Designing an antibody against an acyl carrier protein

The starting design is an antibody Fv that sits across an acidic stretch of helices and loops on an acyl carrier protein from Myxococcota. All structures and changes in binding described here are predictions, not measurements.

The target: MTKEEIFEKIQSVLVDSFELDPSCVVPTAHLMDDLDLDSIDAIDLAVAIERETSLDISEEELRSLRIVQDAVDLIERRLAEA

The starting design: VH: QVQLVQSGAEVKKPGASVKVSCKASGYTSADYRITWVRQAPGQGLEWMGWISPASGATNYAQRLQGRVTMTTDTSTSTAYMELRSLRSDDTAVYYCARGPDWVPDEDDDDNNPWGQGTLVTVSS VL: DIQMTQSPSSLSASVGDRVTITCRASQSIRYKLNWYQQKPGKAPKLLISAASILLSGVPSRFSGSGSGTDFTLTISSLQPDDFATYYCQQLQSIPRTFGQGTKLEIK

Here is the predicted structure of the unmutated complex.
Amino acid sequence: MTKEEIFEKIQSVLVDSFELDPSCVVPTAHLMDDLDLDSIDAIDLAVAIERETSLDISEEELRSLRIVQDAVDLIERRLAEA
Amino acid sequence: QVQLVQSGAEVKKPGASVKVSCKASGYTSADYRITWVRQAPGQGLEWMGWISPASGATNYAQRLQGRVTMTTDTSTSTAYMELRSLRSDDTAVYYCARGPDWVPDEDDDDNNPWGQGTLVTVSS
Amino acid sequence: DIQMTQSPSSLSASVGDRVTITCRASQSIRYKLNWYQQKPGKAPKLLISAASILLSGVPSRFSGSGSGTDFTLTISSLQPDDFATYYCQQLQSIPRTFGQGTKLEIK
């Protein structure tokens, strides 16, 4: 998958499952500060990523995420390792 | 276990400003927010806004926009809330609270500690 | 802003009673609702997060349920320590509005 395809999947998850405004979900958006996500949302995001990609995201990997682009980069890296 | 200790009560006149401090002690994660909430006498809770100490990012309730400034001093682990152009209806107890971590350690208690509150009285 | 409406505004009950407090959001907040207990002169204490998750140290007689717009806090067998004011808070959007509170008094 390309980075653009990965971003579109993450954006779709955030809009559809987290009910966020699509215009707010941009690569530089901060997960907590801009998108107002919390620790329960972090867990739900990991579950949604697993559903979309079959990747099992660890708590440590999830904890490292700050902006939307970080999630895109993590998924790209993990898919390349597979 | 994090504790939040706030500055003492204040009495102010209309038009003045007040700056309330909130000092954190104990271990904290790197990615959390300090939220400010106020409660007028006999009334409910009103969310004022939050600040992220790591980034300095803030978000304020729209009705307070332009009158409130939230800051942090990471060297002293202290957050500040300044409210300007005080009115009598700003009389309240002001609380700071540590917001939830992005992903807390599995051994940590999920309690989100609150400060003890700071009474600010605005009267002629 | 999302409005949070609690019912009832006040309630008198006896030790041992089952108590139900409701909270209604003006639009969907999914499960992003906290319940707080506040005693006079004290800071609020978080009891339940994400509508139903009981925080560590909170007695098991407290429970929360609901999603979308309608939420319930239940105390299965009221104890003397439970007389307080209870608030819900939505965390779906900014401002993170509170309900107006429910004062629970001893009968």

Residues are numbered sequentially along each chain. Heavy-chain Trp102, in CDR-H3, nestles among target residues including Leu31, Met32, Leu37 and Ala42, while CDR-H2 rests on the target's Asp33. Heavy-chain Arg33 and light-chain Arg30, Lys32 and Arg96 form salt bridges with a patch made of the target's Asp36, Asp38 and Asp41. Each mutant is built from, and compared with, the best design so far, the incumbent.

What does heavy-chain Trp102Phe do with light-chain Arg30Ile/Lys32Tyr? Predicted affinity falls sharply, and no reliable pose emerges. Both light-chain residues had formed salt bridges with the target's Asp41, and Lys32 also with Asp38. Losing those charges while shrinking the heavy-chain ring probably weakens two parts of the interface at once.

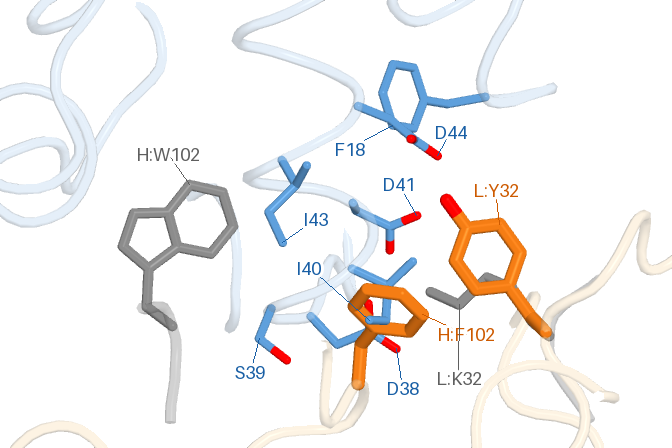
Heavy-chain Trp102Phe and light-chain Lys32Tyr are overlaid on the earlier pose, with old side chains gray, new ones orange and target residues, including Asp38 and Asp41, blue. These views use one predicted model apiece and draw its polar contacts as dashes; only those that persist from model to model count as bonds in the text.

How about heavy-chain Pro100Ala/Pro104Leu with light-chain Lys32Leu? Again predicted affinity falls steeply, with no trustworthy placement. Leucine cannot replace the lysine's salt bridges to the target's Asp38 and Asp41. Removing the prolines may also loosen CDR-H3, where the Pro104 backbone had hydrogen-bonded to target Arg63.

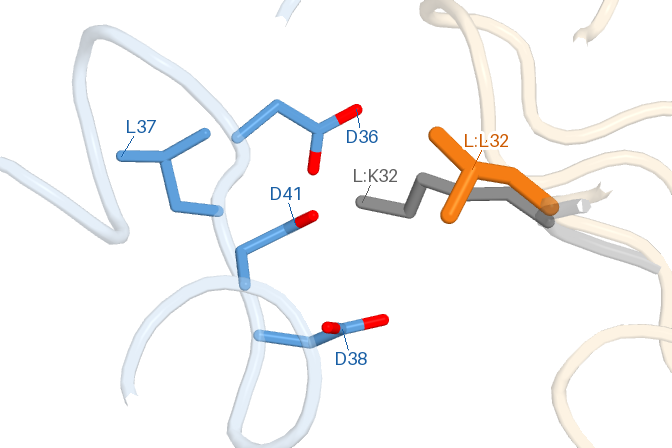
Light-chain Lys32Leu is overlaid on the earlier pose beside target Asp36, Asp38 and Asp41.

What comes of heavy-chain Ala54Glu/Glu106His? Predicted affinity rises, and this mutant becomes the incumbent. In CDR-H2, Glu54 forms a salt bridge with the target's Arg66, where alanine made no lasting contact. In CDR-H3, His106 has no steady partner, but it removes a negative charge from beside target Glu59. Heavy-chain Asp101 also gains a backbone hydrogen bond with target Ser39. Added attraction and relieved repulsion may both help.

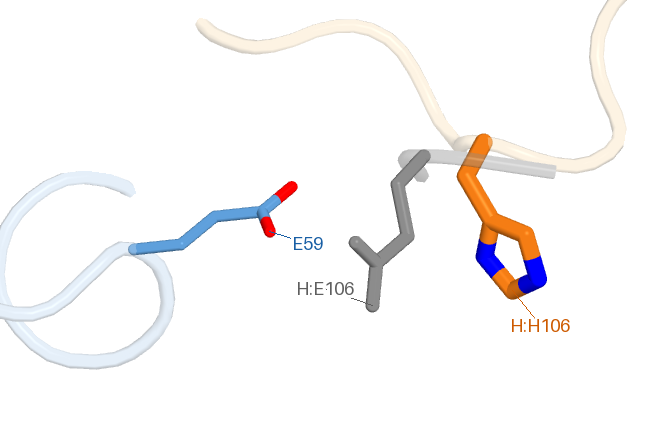
Heavy-chain Glu106His is shown with target Glu59.

How does heavy-chain Ser55Lys/Ala57Leu/Trp102Phe fare? Predicted affinity falls a long way, leaving the pose uncertain. Ser55 had hydrogen-bonded to the target's Asp33 and Ala57 had rested against it, so larger side chains may crowd that spot. Their effect cannot be separated from that of the smaller ring.

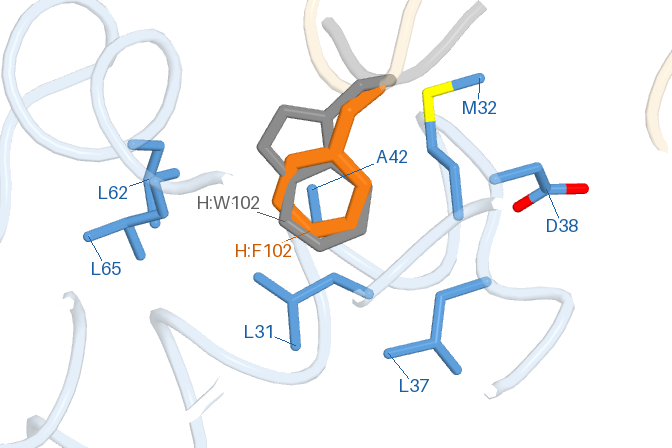
Heavy-chain Trp102Phe appears among target Leu31, Met32, Leu37 and Ala42.

What happens with heavy-chain Val103Glu and light-chain Tyr31Met? Predicted affinity falls. Glu103 gains a salt bridge to the target's Arg63, but gives up valine's backbone hydrogen bond there and its packing against target Glu59 and Leu62. In CDR-L1, methionine loses tyrosine's contact with target Ile40 and hydrogen bond to Asp44. The new charge pair apparently cannot cover these losses.

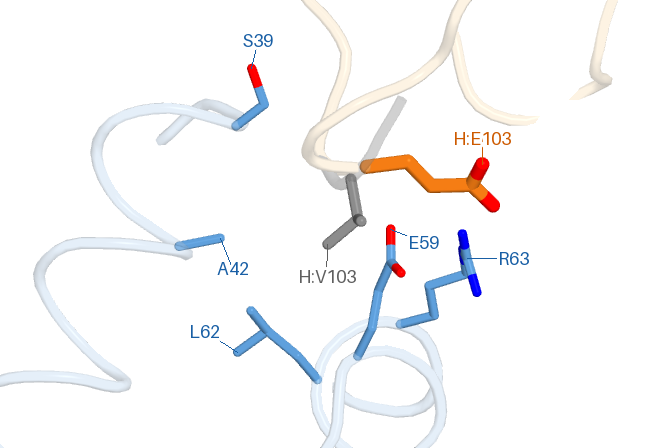
Heavy-chain Val103Glu is drawn with target Glu59, Leu62 and Arg63.

And heavy-chain Ala57Gln with light-chain Arg30Ile/Ile94Leu? There is a large fall in predicted affinity, and no dependable pose. The old residues touched the target's Asp33, Asp41 and Asp36, respectively. Losing the arginine's salt bridge is a plausible cause, though either other swap could contribute.

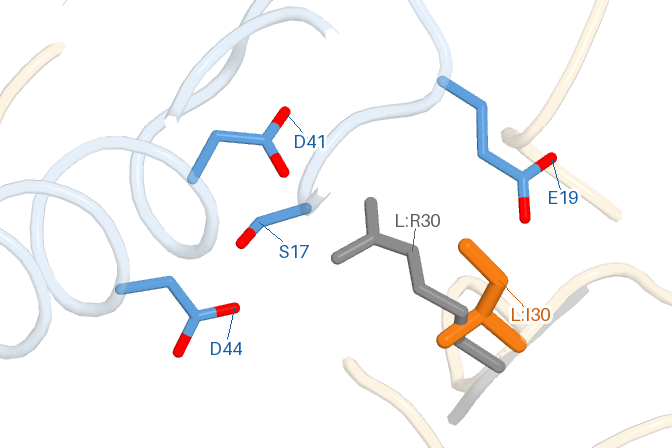
Light-chain Arg30Ile is shown with target Glu19, Asp41 and Asp44.

Where does heavy-chain Arg33Leu/Ala57Leu lead? Predicted affinity falls heavily, and the antibody cannot be placed with confidence. Arg33, in CDR-H1, had paired with the target's Asp36 and hydrogen-bonded to the backbone of target Met32. Leucine's side chain can do neither, and extra bulk at heavy-chain position 57 may add to the cost.

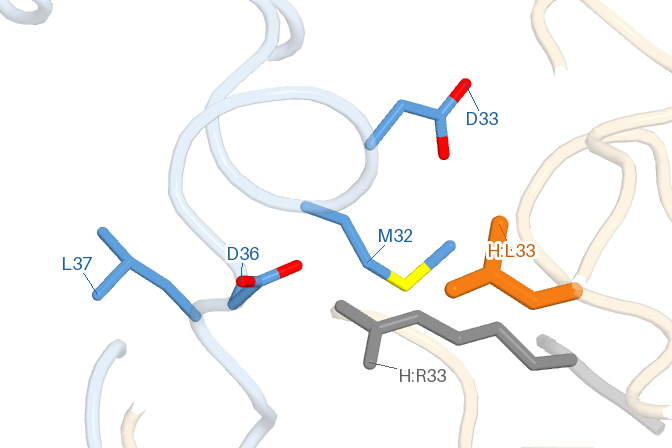
Heavy-chain Arg33Leu appears beside target Met32, Asp33 and Asp36.

What about heavy-chain Ile34Ser/Glu54Val? Predicted affinity falls. Valine gives up the salt bridge to the target's Arg66, which suggests the glutamate is useful. Heavy-chain position 34 has no steady target contact either way, but serine could disturb the antibody's own packing. Elsewhere, heavy-chain Ser52 gains a hydrogen bond to target Asp33, while light-chain Ile94 slips off target Asp36.

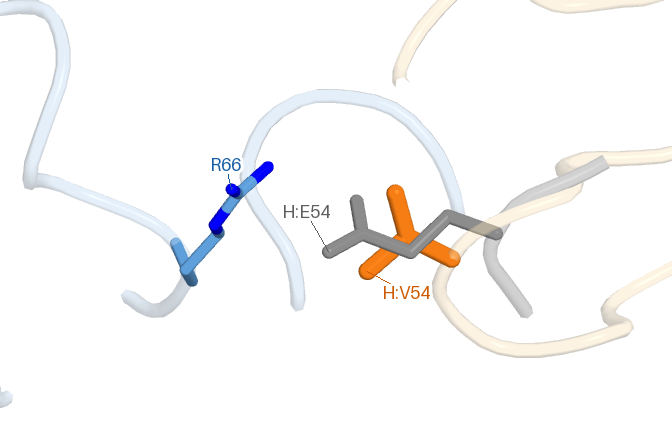
Heavy-chain Glu54Val is drawn with target Arg66.

What is the effect of heavy-chain Trp50Arg/Trp102Asn? Predicted affinity falls sharply. Arg50 trades packing against the target's Asp33 for a salt bridge with Asp36. Asn102 keeps none of the tryptophan's contacts, and neighbouring Val103 comes away from target Glu59 and Leu62. A small polar side chain seems a poor match for the hydrophobic patch Trp102 occupied.

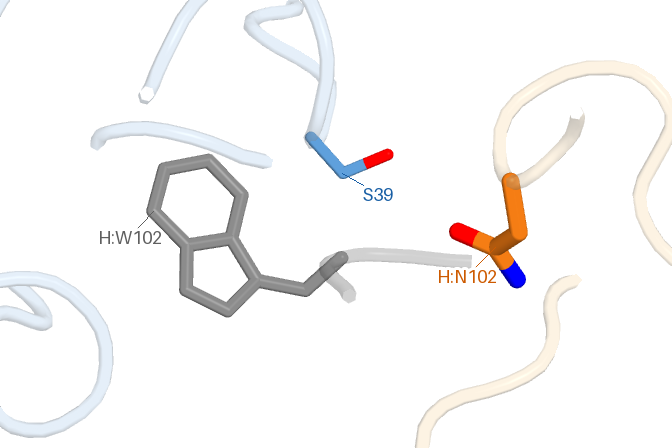
Heavy-chain Trp102Asn is shown near target Ser39, with the earlier binder overlaid on the new pose.

How does heavy-chain Gly99Asp with light-chain Gln92Leu turn out? Predicted affinity rises, and both swaps carry forward. Their own contacts do not explain it: heavy-chain position 99 has no steady partner before or after, and light-chain position 92 merely goes from grazing the target's Phe18 and Glu19 to grazing Asp36. The benefit may be indirect. Heavy-chain Ser52 and Glu54 gain hydrogen bonds to target Asp33 and His30, respectively, and Trp102 reaches target Leu45, although heavy-chain Arg33, Ala57 and Asp101 lose some contact.

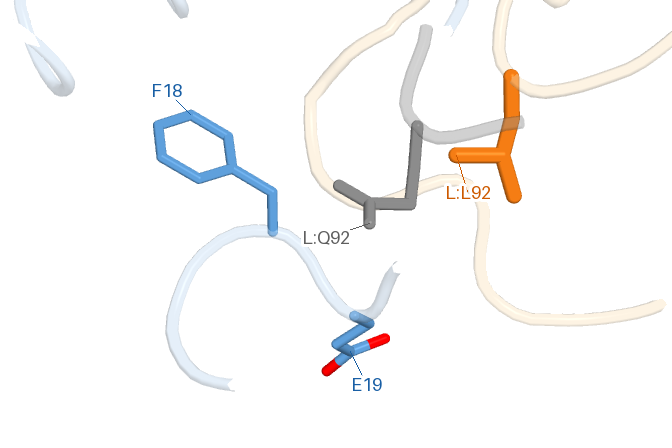
Light-chain Gln92Leu appears with target Phe18 and Glu19.

What follows from heavy-chain Ser52Asn with light-chain Lys32Glu/Leu92Phe? A steep fall in predicted affinity, with no convincing pose. Glutamate puts a negative charge where lysine had bridged the target's Asp38 and Asp41, so repulsion is likely. The other swaps may disturb the serine's hydrogen bond to target Asp33 and add bulk near target Asp36.

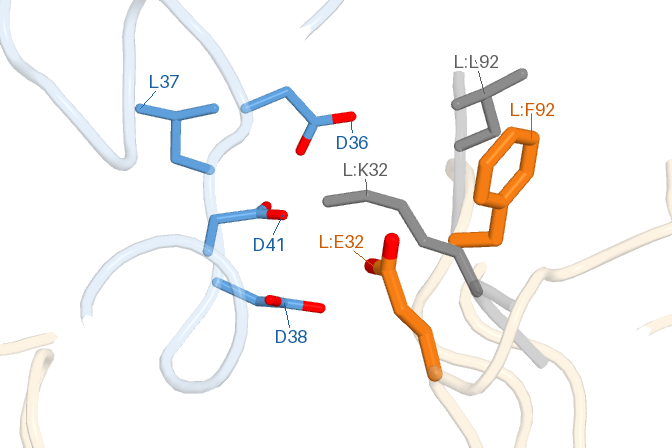
Light-chain Lys32Glu/Leu92Phe is shown with target Asp36, Asp38 and Asp41.

What does heavy-chain Ser55Tyr/Pro104Tyr bring? Predicted affinity falls far below the incumbent's. Tyr55 still leans on the target's His30 but loses serine's packing and hydrogen bond with Asp33. Tyr104 still meets target Ser39 but loses the backbone hydrogen bond to Arg63. The rings seem to add bulk at the expense of well-placed polar contacts.

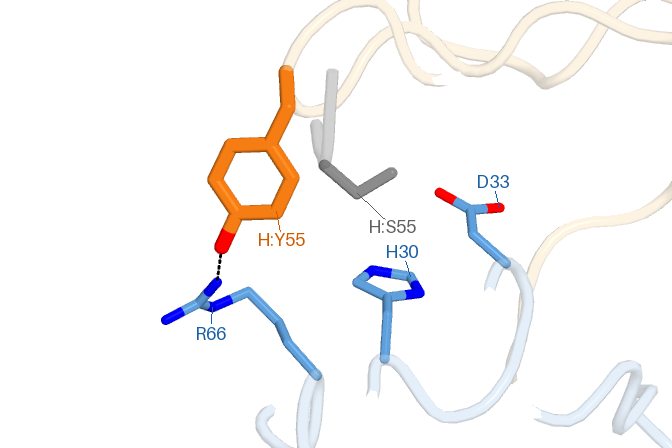
Heavy-chain Ser55Tyr is drawn beside target His30, Asp33 and Arg66.

And heavy-chain Asp31Asn with light-chain Leu91Arg/Ile94Tyr? Predicted affinity rises, giving a new incumbent. None of the replaced residues was holding the target steadily. Now, in CDR-L3, Tyr94 lies against the target's Asp36 and hydrogen-bonds to it, while Arg91 brushes the same acid. Heavy-chain Asn31 stays unengaged. The tyrosine is the most visible explanation, though it is never tested alone.

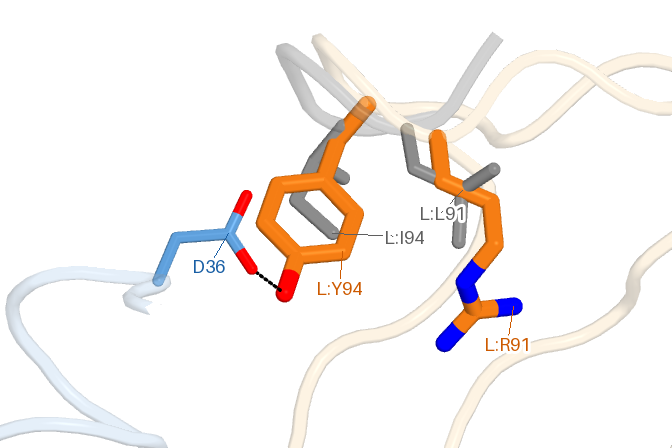
Light-chain Leu91Arg/Ile94Tyr appears with target Asp36.

How does heavy-chain Asp101Asn/Trp102Phe compare? Predicted affinity falls. Asn101 loses the salt bridge that aspartate makes with the target's Arg66 in the incumbent. Phe102 keeps much of the hydrophobic packing, but loses contact with target Leu45 and the hydrogen bond to the Leu65 backbone. Nearby, heavy-chain Val103 loses its hydrogen bond to target Arg63. Phenylalanine, smaller and lacking a ring NH, looks like only a partial substitute.

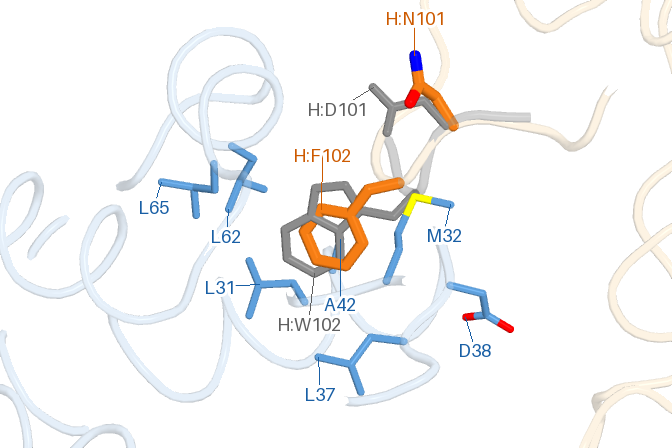
Heavy-chain Asp101Asn/Trp102Phe is shown among target Leu31, Met32, Leu37 and Leu65.

What happens when heavy-chain Arg33Asn joins light-chain Arg30Phe? Predicted affinity falls greatly, and the pose is unresolved. In the incumbent, these arginines pair with the target's Asp33 and Asp41, respectively. Neutral replacements presumably remove attraction at both acidic sites.

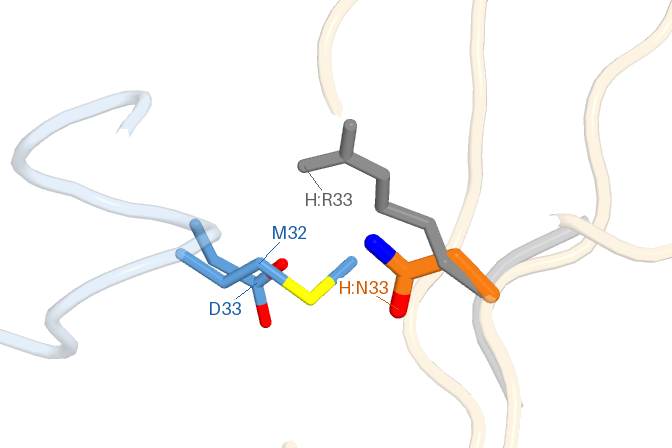
Heavy-chain Arg33Asn is overlaid on the earlier pose near target Met32 and Asp33.

What about heavy-chain Ser55Arg/Asp105Asn with light-chain Tyr94Asn? Predicted affinity falls. Arg55 finds a salt bridge with the target's Asp34 but abandons Asp33. Asn94 keeps the hydrogen bond to target Asp36 without tyrosine's packing. Heavy-chain position 105 loses only a glancing contact with target Arg63, while heavy-chain Asp101 loses its bridge to target Arg66. Once more, a new salt bridge seems unable to offset what is lost.

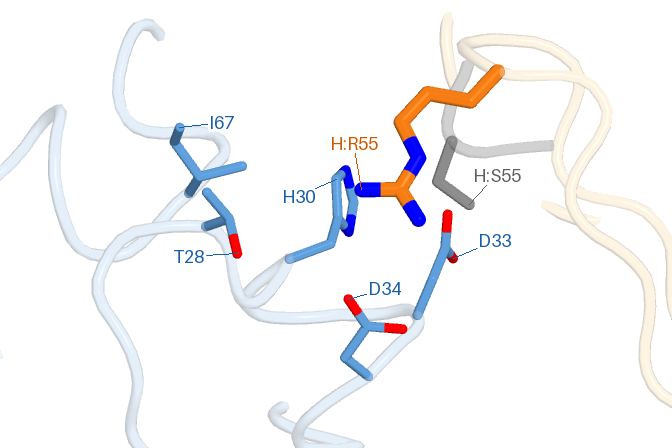
Heavy-chain Ser55Arg is drawn with target His30, Asp33 and Asp34.

The best design overall carries heavy-chain Asp31Asn/Ala54Glu/Gly99Asp/Glu106His and light-chain Leu91Arg/Gln92Leu/Ile94Tyr. Its predicted affinity is far above the starting design's, and its interface is modelled with confidence.

Its sequence: VH: QVQLVQSGAEVKKPGASVKVSCKASGYTSANYRITWVRQAPGQGLEWMGWISPESGATNYAQRLQGRVTMTTDTSTSTAYMELRSLRSDDTAVYYCARDPDWVPDHDDDDNNPWGQGTLVTVSS VL: DIQMTQSPSSLSASVGDRVTITCRASQSIRYKLNWYQQKPGKAPKLLISAASILLSGVPSRFSGSGSGTDFTLTISSLQPDDFATYYCQQRLSYPRTFGQGTKLEIK

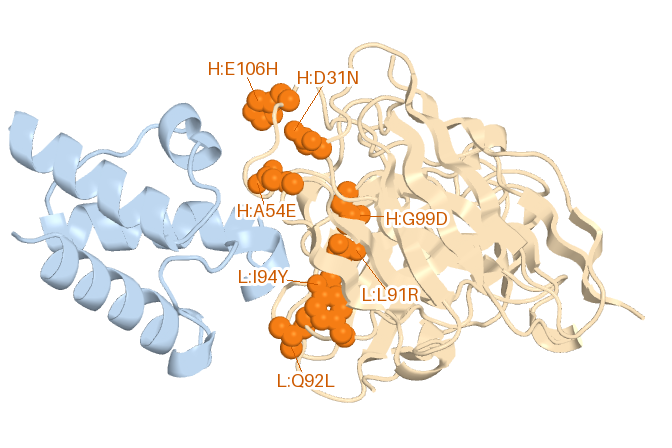
The whole final complex shows the target in pale blue and the binder in pale orange, with side chains that differ from the start as orange spheres.

Since the swaps always come in groups, preferences at single positions are inferences. At the centre, the predictions favor tryptophan at heavy-chain position 102, against the target's Leu31, Met32, Leu37, Ala42 and Leu45, with heavy-chain Val103 and Pro104 presenting their backbones to target Arg63. They favor positive charges facing the target's aspartates, at heavy-chain position 33 and light-chain positions 30 and 32, alongside the untested light-chain Arg96. Target Arg66 is best met by acids, heavy-chain Glu54 and Asp101. Small hydroxyl side chains at heavy-chain positions 52 and 55 suit target Asp33, and light-chain Tyr94 suits target Asp36.

The predictions disfavor neutralizing or reversing those positive charges, shrinking the central tryptophan, enlarging heavy-chain positions 55 and 57, placing an acid beside target Glu59, and trading established packing and hydrogen bonds for a new salt bridge.